The target is the transcription regulator TrmB N-terminal domain-containing protein from unclassified Theionarchaea.

Target sequence: MTSDLDKAFIEEFGALSLDIQANELQGKIQMFFRLIKQKVSLKELAETFGVKNQEIDAAMENFRVLGIVEEIHEKGAPVYVFKGYPPEMKEIVELFPERKKKLKSSVKNLQLLVEKARKEGHNVDKYVAVLEAVNQDFGISE

Starting minibinder sequence: MSEEEKKKKKILKKEVKKILEKKLKKHERLRPTGSKEVESNIAAIKLFLPLVKDPDISLKDVEKLNVITNMFIP

Modelled complex:
């Protein structure tokens, strides 16, 4: 198992995405890219999340259409590279202000966990960086 | 644009328009609940419908509207 904080970030974005995008798996994969690996095979994602290859493939098609991931092939197998969210995502999120509120709330919840971990003496630099990237991608100001 | 891409665009525009119209009817029936989320969804659908109907819209933009509609509008 990755650290408890890694798990909390992944689960929070899974729950958020079920709530705002109706797709828990996509939210978990987004956070996996941000926190764990920027480049990962279809097989590893399927094994990590305990789902069939076709569920990963379907989720990655949506990310590919939006420009969030690039698909490449290594040794004849699909590998995904996280490219980040496109600038227009900020404009799209503004069309759904109640969902933007939920995203802000999730970021705040994770910030509290990061602060607790910092006070306990843990290095939290990567988690701070992930939250800054999320804020940037979705146009969230504190 | 290839003939295959033109055919794909025509089919997808019809499908996205149909989905948006179905979701609009659904949300308009929910208006009496007073939900802010329902009103936001109606506003987004009304913004997207002219975009998908535009004959000059690109295939890539129709594909993006399809994904956004299915991801963000219940």
């Amino acid at each position: 198992m990755t650290s408890d904080l890694d798990k909390a970030f992944i689960e929070e974005f899974g729950a958020l995405s079920l709530d705002i995008q109706a797709n828990e798996l996509q939210g978990k994969i987004q956070m996996f890219f941000r926190l764990i690996k920027q480049k990962v095979s279809l097989k590893e994602l399927a094994e990590t999340f305990g789902v069939k290859n076709q569920e990963i493939d379907a989720a990655m098609e949506n990310f590919r259409v939006l420009g969030i991931v690039e698909e490449i092939h290594e040794k004849g197998a699909p590998v995904y590279v996280f490219k980040g969210y496109p600038p227009e995502m900020k404009e799209i999120v503004e069309l759904f202000p109640e969902r933007k509120k939920k995203l802000k709330s999730s970021v705040k919840n994770l910030q509290l966990l990061v602060e607790k971990a910092r006070k306990e003496g843990h290095n939290v630099d990567k988690y701070v960086a992930v939250l800054e990237a999320v804020n940037q991608d979705f146009g969230i100001s504190e | 644009m290839s003939e295959e891409e033109k055919k794909k665009k025509k089919i997808l525009k019809k499908e996205v328009k149909k989905i948006l119209e179905k979701k609009l009817k659904k949300h308009e029936r929910l208006r009496p609940t007073g939900s802010k989320e329902v009103e936001s969804n109606i506003a987004a659908i009304k913004l997207f419908l002219p975009l998908v109907k535009d004959p000059d819209i690109s295939l890539k933009d129709v594909e993006k509207l399809n994904v956004i509609t299915n991801m963000f509008i219940p």

All structures and binding outcomes here are predictions, with no experimental measurements behind them.

Introduce E to M at position 63 and F to Q at position 72 of the binder, and what you get is a large decline in predicted binding. Both sit in helix 3, where E63 only grazes target V65, while F72 lies against target F96 and makes a backbone hydrogen bond to R99. The mutant cannot be placed reliably on the target. Losing the ring is the likelier cause, though the edits are not separated.

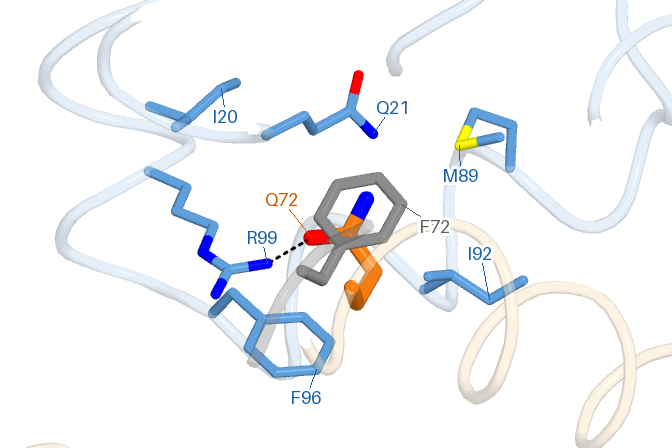
F to Q at position 72 near target I92, F96 and R99, with the old side chain gray, the new one orange and target residues blue. Only one of the repeated predictions is pictured each time, with dashes for its possible hydrogen bonds; the description keeps to bonds found in a majority of the models.

The modelled interaction between the target and the mutant with F to Q at position 72 and P to V at position 74 suffers badly. The binder's terminal P74 merely brushes target R99, and again no dependable complex emerges. Suspicion falls on the shared glutamine, a polar replacement for a hydrophobic ring.

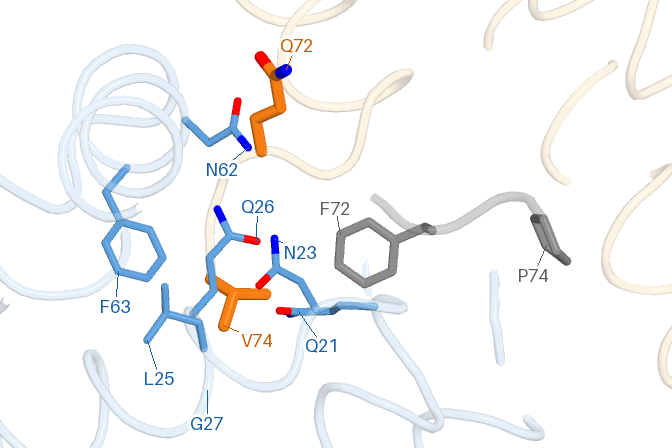
P to V at position 74 and F to Q at position 72, overlaid on the earlier pose, with target Q21, Q26 and N62.

Seemingly, with S to V at position 40 and V to H at position 67, predicted affinity is far lower than that of the best design so far, still the starting sequence. Binder S40, in helix 2, meets target P97, and V67 nestles against target N62, V65 and L66. The mutant's placement is uncertain; a larger, more polar histidine may fit that patch poorly.

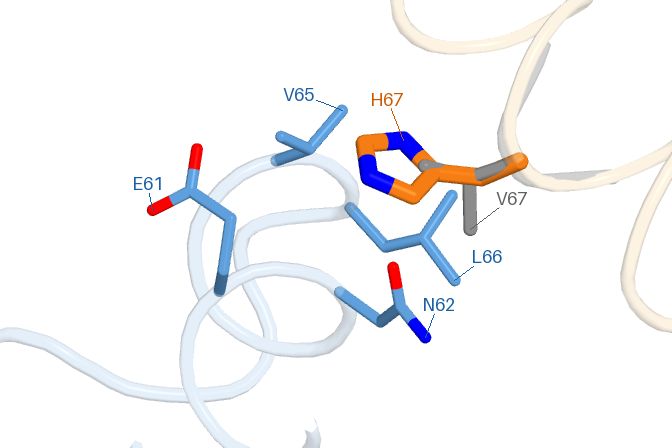
V to H at position 67, overlaid on the earlier pose, with target N62, V65 and L66.

For predicted binding, combining E to M at position 63 with F to D at position 72 is very harmful. No convincing arrangement is found. Aspartate would put a charge where the binder's ring met target F96, which is plausibly costly, although the methionine may contribute.

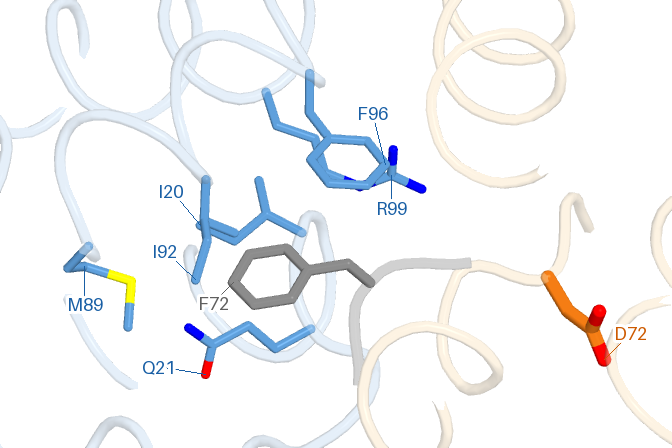
F to D at position 72, overlaid on the earlier pose, with target M89, I92 and F96.

With A to V at position 44, the binder's computed affinity falls sharply. This helix 2 alanine rests on target F96, and valine reaches both L95 and F96. Binder I68 also gains contact with target F96, while binder K36 loses target E98. The contacts do not readily explain so large a drop; perhaps the branched side chain disturbs how the helix sits.

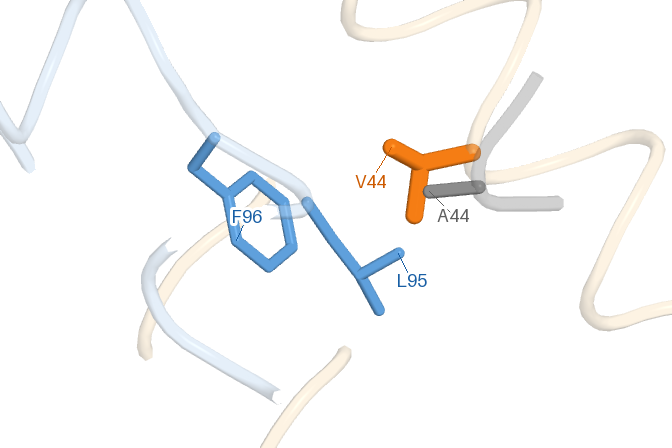
A to V at position 44, with target L95 and F96.

Introduce I to F at position 73 and P to W at position 74, and you get a steep decline in expected binding. In the binder's tail, I73 leans on target F96 and P74 skims R99. The mutant has no trustworthy binding mode, so it is only a guess that the aromatic pair is too bulky.

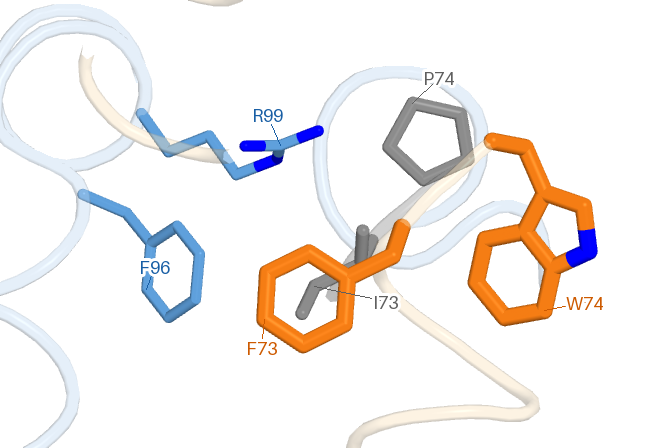
I to F at position 73 and P to W at position 74, overlaid on the earlier pose, with target F96 and R99.

The target's predicted interaction with the mutant carrying N to F at position 41 and F to I at position 48 suffers greatly. In binder helix 2, N41 hydrogen-bonds to target R99 and F48 covers target L95. The new contacts cannot be read with confidence, and either the added ring or the removed one could be responsible.

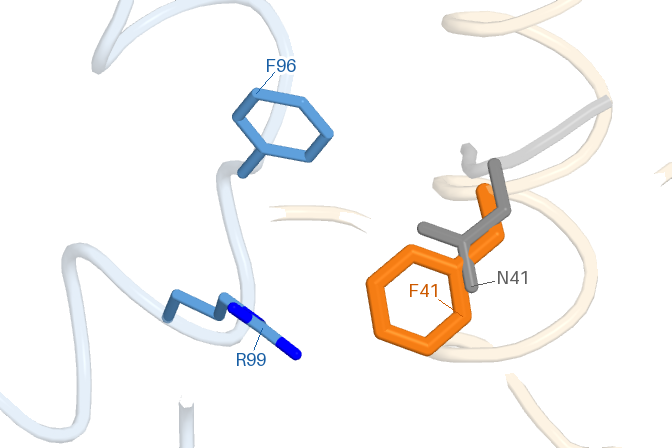
N to F at position 41, with target F96 and R99.

After E to L at position 37, computed affinity appears much lower than that of the best design so far. Binder E37, in helix 2, forms a salt bridge with target R99, which leucine cannot make. The mutant finds no clear position, suggesting that this charge pair helps to hold the helix in place.

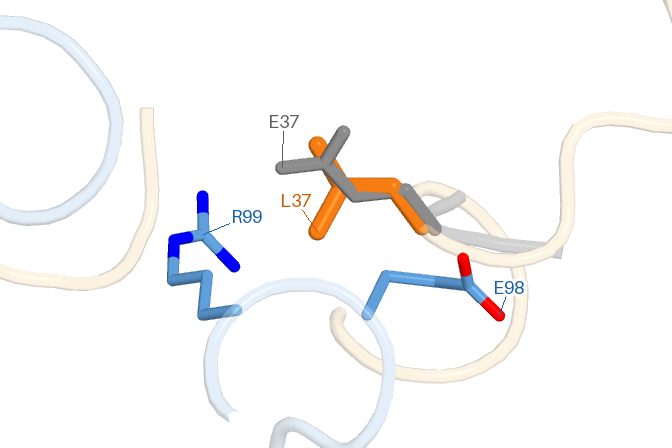
E to L at position 37, overlaid on the earlier pose, with target E98 and R99.

For modelled binding, F to L at position 48 is very damaging. Leucine contacts target L95 just as phenylalanine does, so the contacts alone give no explanation. The broad, flat ring may cover that surface better.

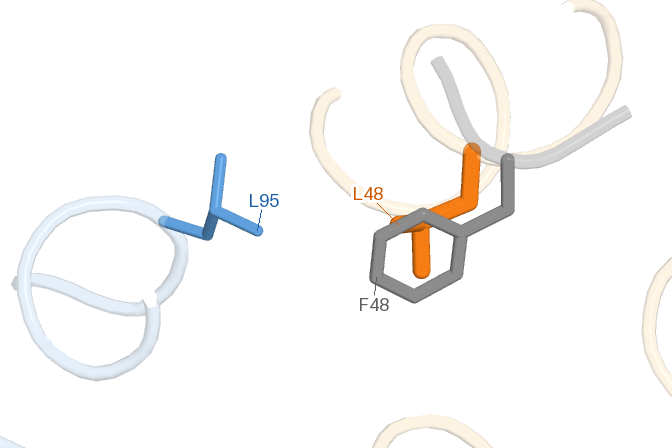
F to L at position 48, with target L95.

With N to D at position 41 and A to R at position 44, predicted affinity falls a long way. Aspartate could in principle pair with target R99, the asparagine's partner, but no credible complex forms. A long, charged arginine probably fits poorly where alanine meets target F96, given that even valine is disfavored there.

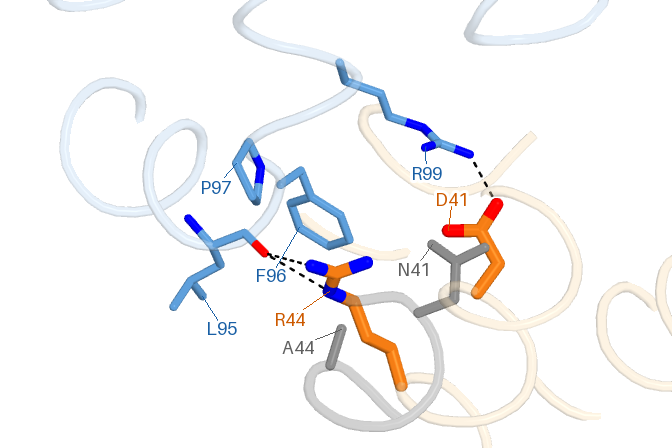
N to D at position 41 and A to R at position 44, with target L95, F96 and R99.

Introduce E to L at position 37 with P to G at position 74, and the result is a large decline in predicted binding. Leucine only brushes target E98 and R99, and the salt bridge is gone. Glycine, like proline, hardly engages target R99. Binder I68 gains target F96, but binder L47 loses target L95. This again points to a need for the acid at position 37.

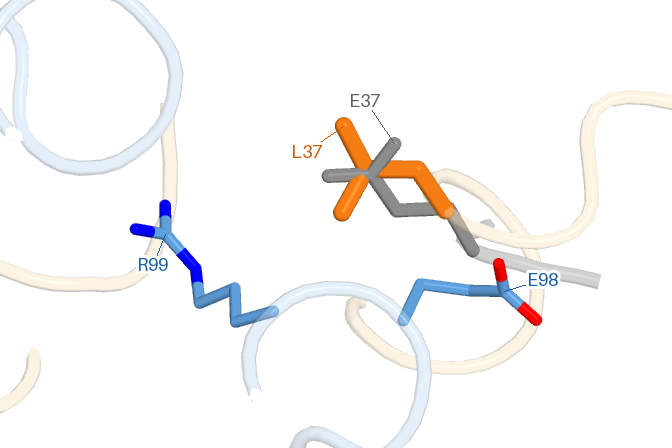
E to L at position 37, with target E98 and R99.

The computed interaction between the target and the mutant with F to M at position 48 suffers severely. A flexible chain replaces the ring against target L95, and the binder can no longer be positioned reliably. Together with the leucine result, this suggests that hydrophobicity alone is insufficient here.

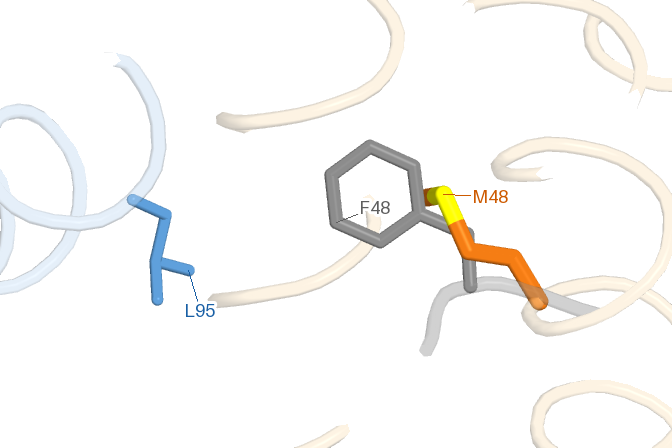
F to M at position 48, with target L95.

Seemingly, K to F at position 36 plus F to Y at position 72 leaves predicted affinity lower than that of the best design so far. Binder K36, in helix 2, lies against target E98, though near the like charge of K101; phenylalanine makes no lasting contact. Binder Y72 keeps target F96 and the backbone hydrogen bond to R99, and adds M89 and I92. Retaining a ring may be why this loss is milder than those involving glutamine or aspartate at 72.

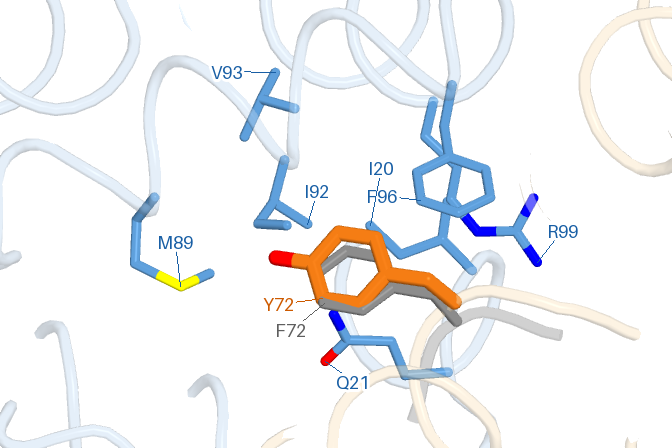
F to Y at position 72, with target M89, I92, F96 and R99.

For expected binding, L to P at position 47 with P to A at position 74 is very harmful. Binder L47 rests on target L95, whereas P74 has little contact to lose. The mutant's docking is unresolved. Proline lacks a backbone amide hydrogen and probably distorts helix 2, besides removing the leucine's hydrophobic surface.

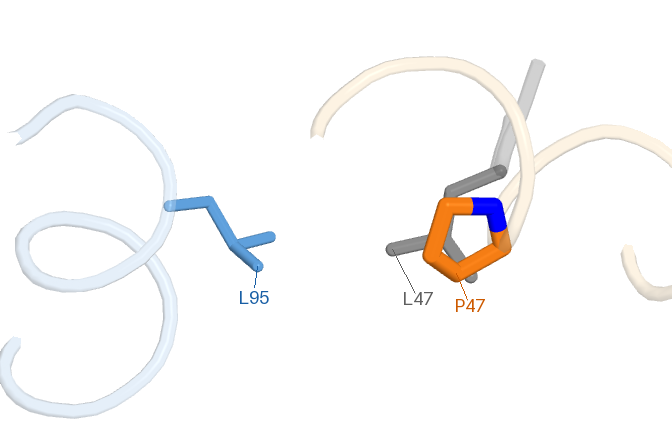
L to P at position 47, with target L95.

With S to F at position 40, modelled affinity falls steeply. The small serine sits against target P97, and with phenylalanine there is no well-defined complex. The likely reading is that helix 2 approaches too closely here to admit a ring.

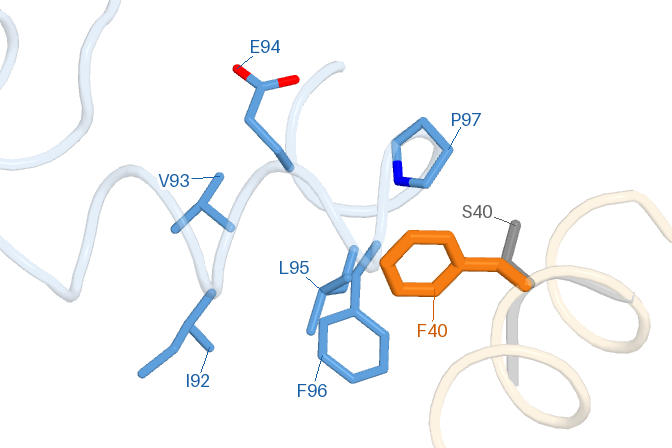
S to F at position 40, overlaid on the earlier pose, with target L95, F96 and P97.

Introduce N to V at position 41 and what you get is an improvement in predicted binding. The hydrogen bond to target R99 disappears, and valine only grazes F96 and R99. Elsewhere, binder E37, S40 and F72 gain packing against target R99, F96 and M89 respectively, while binder I73 loses target F96. A compact nonpolar residue may let its neighbors settle more closely. This mutant becomes the best design so far, and the valine is carried forward.

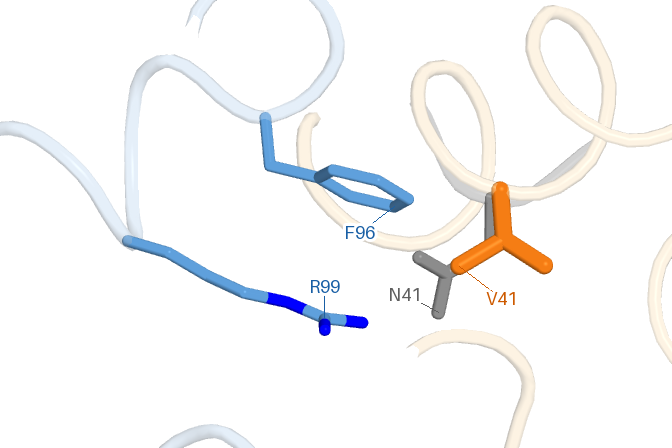
N to V at position 41, with target F96 and R99.

The predicted interaction between the target and the mutant adding V to W at position 67 suffers heavily. Valine fits against target N62, V65 and L66, whereas tryptophan leaves the binding mode undetermined. As with histidine, size is the probable difficulty, and the edit is dropped.

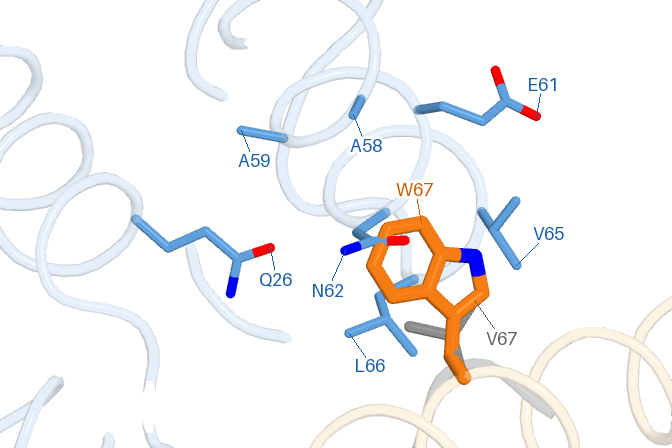
V to W at position 67, overlaid on the earlier pose, with target N62, V65 and L66.

With A to S at position 43 and I to Y at position 68, computed affinity appears higher than that of the best design so far. Position 43, in helix 2, makes no persistent target contact either way. In helix 3, tyrosine keeps isoleucine's contacts with target L66 and I92, extends to E88 and M89, and hydrogen-bonds to E88. Binder F48 gains target I92, while binder F72 loses target Q21. A ring with a polar tip plausibly suits this hydrophobic patch with its acidic edge, though the serine's share is unknown. Both edits are carried forward.

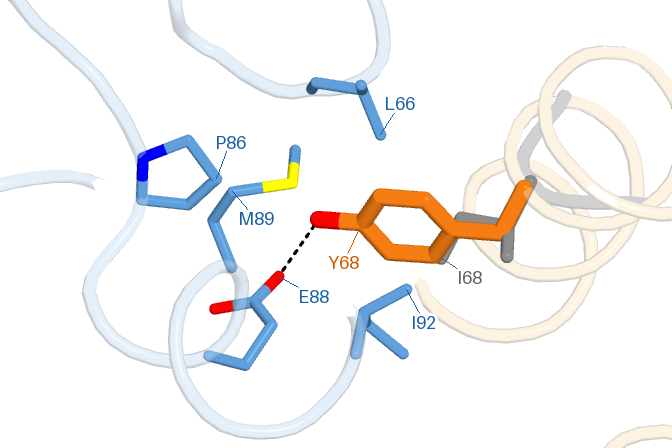
I to Y at position 68, with target L66, E88, M89 and I92.

For predicted binding, K to M at position 64 with Y to R at position 68 is very harmful. Methionine keeps the helix 3 lysine's contact with target L66 but loses its salt bridge to E88. Arginine only skims target L66, E88 and I92, so its charge apparently does not compensate. Binder A44 also loses target L95, and binder F72 loses target M89. Neither edit is kept.

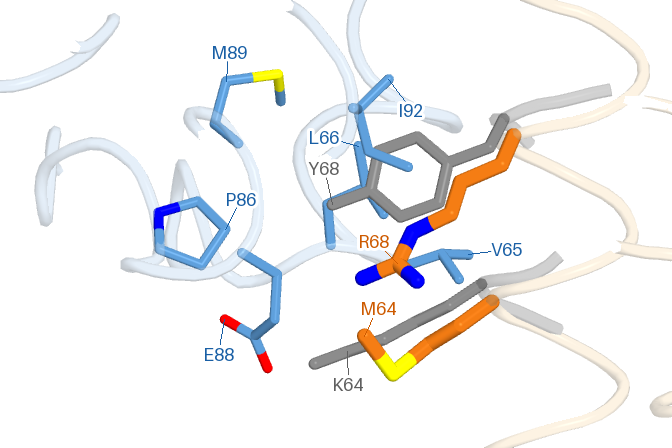
K to M at position 64 and Y to R at position 68, with target L66, E88, M89 and I92.

The best design overall carries N to V at position 41, A to S at position 43 and I to Y at position 68. It is predicted to bind far better than the start, with a confidently modelled interface.

Final sequence: MSEEEKKKKKILKKEVKKILEKKLKKHERLRPTGSKEVESVISAIKLFLPLVKDPDISLKDVEKLNVYTNMFIP

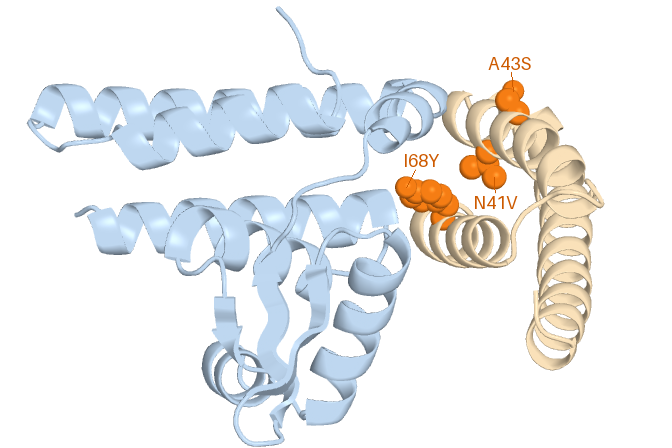
The whole final complex, with the target pale blue, the binder pale orange and side chains that differ from the start as orange spheres.

The predictions favor a binder whose helices 2 and 3 cover the target's hydrophobic L66, M89, I92, L95 and F96. That means rings at binder positions 48, 68 and 72: phenylalanine against target I92 and L95, tyrosine reaching target E88, and phenylalanine against target M89, I92 and F96. Binder L47 adds cover on target L95. Close approaches favor compact side chains, namely binder S40, V41, A44 and V67.

Around this core, the predictions favor an acid at binder position 37 for target R99 and a lysine at 64 for target E88. Binder K36 lies against target E98, binder K60 hydrogen-bonds to the backbone of target V65, and binder F72 keeps its backbone hydrogen bond to target R99. They argue against bulk at binder positions 40, 44 and 67, nonaromatic replacements at 48 and 72, proline within helix 2, and giving up either salt bridge, although the evidence for positions 47, 64, 68 and 72 comes only from paired edits.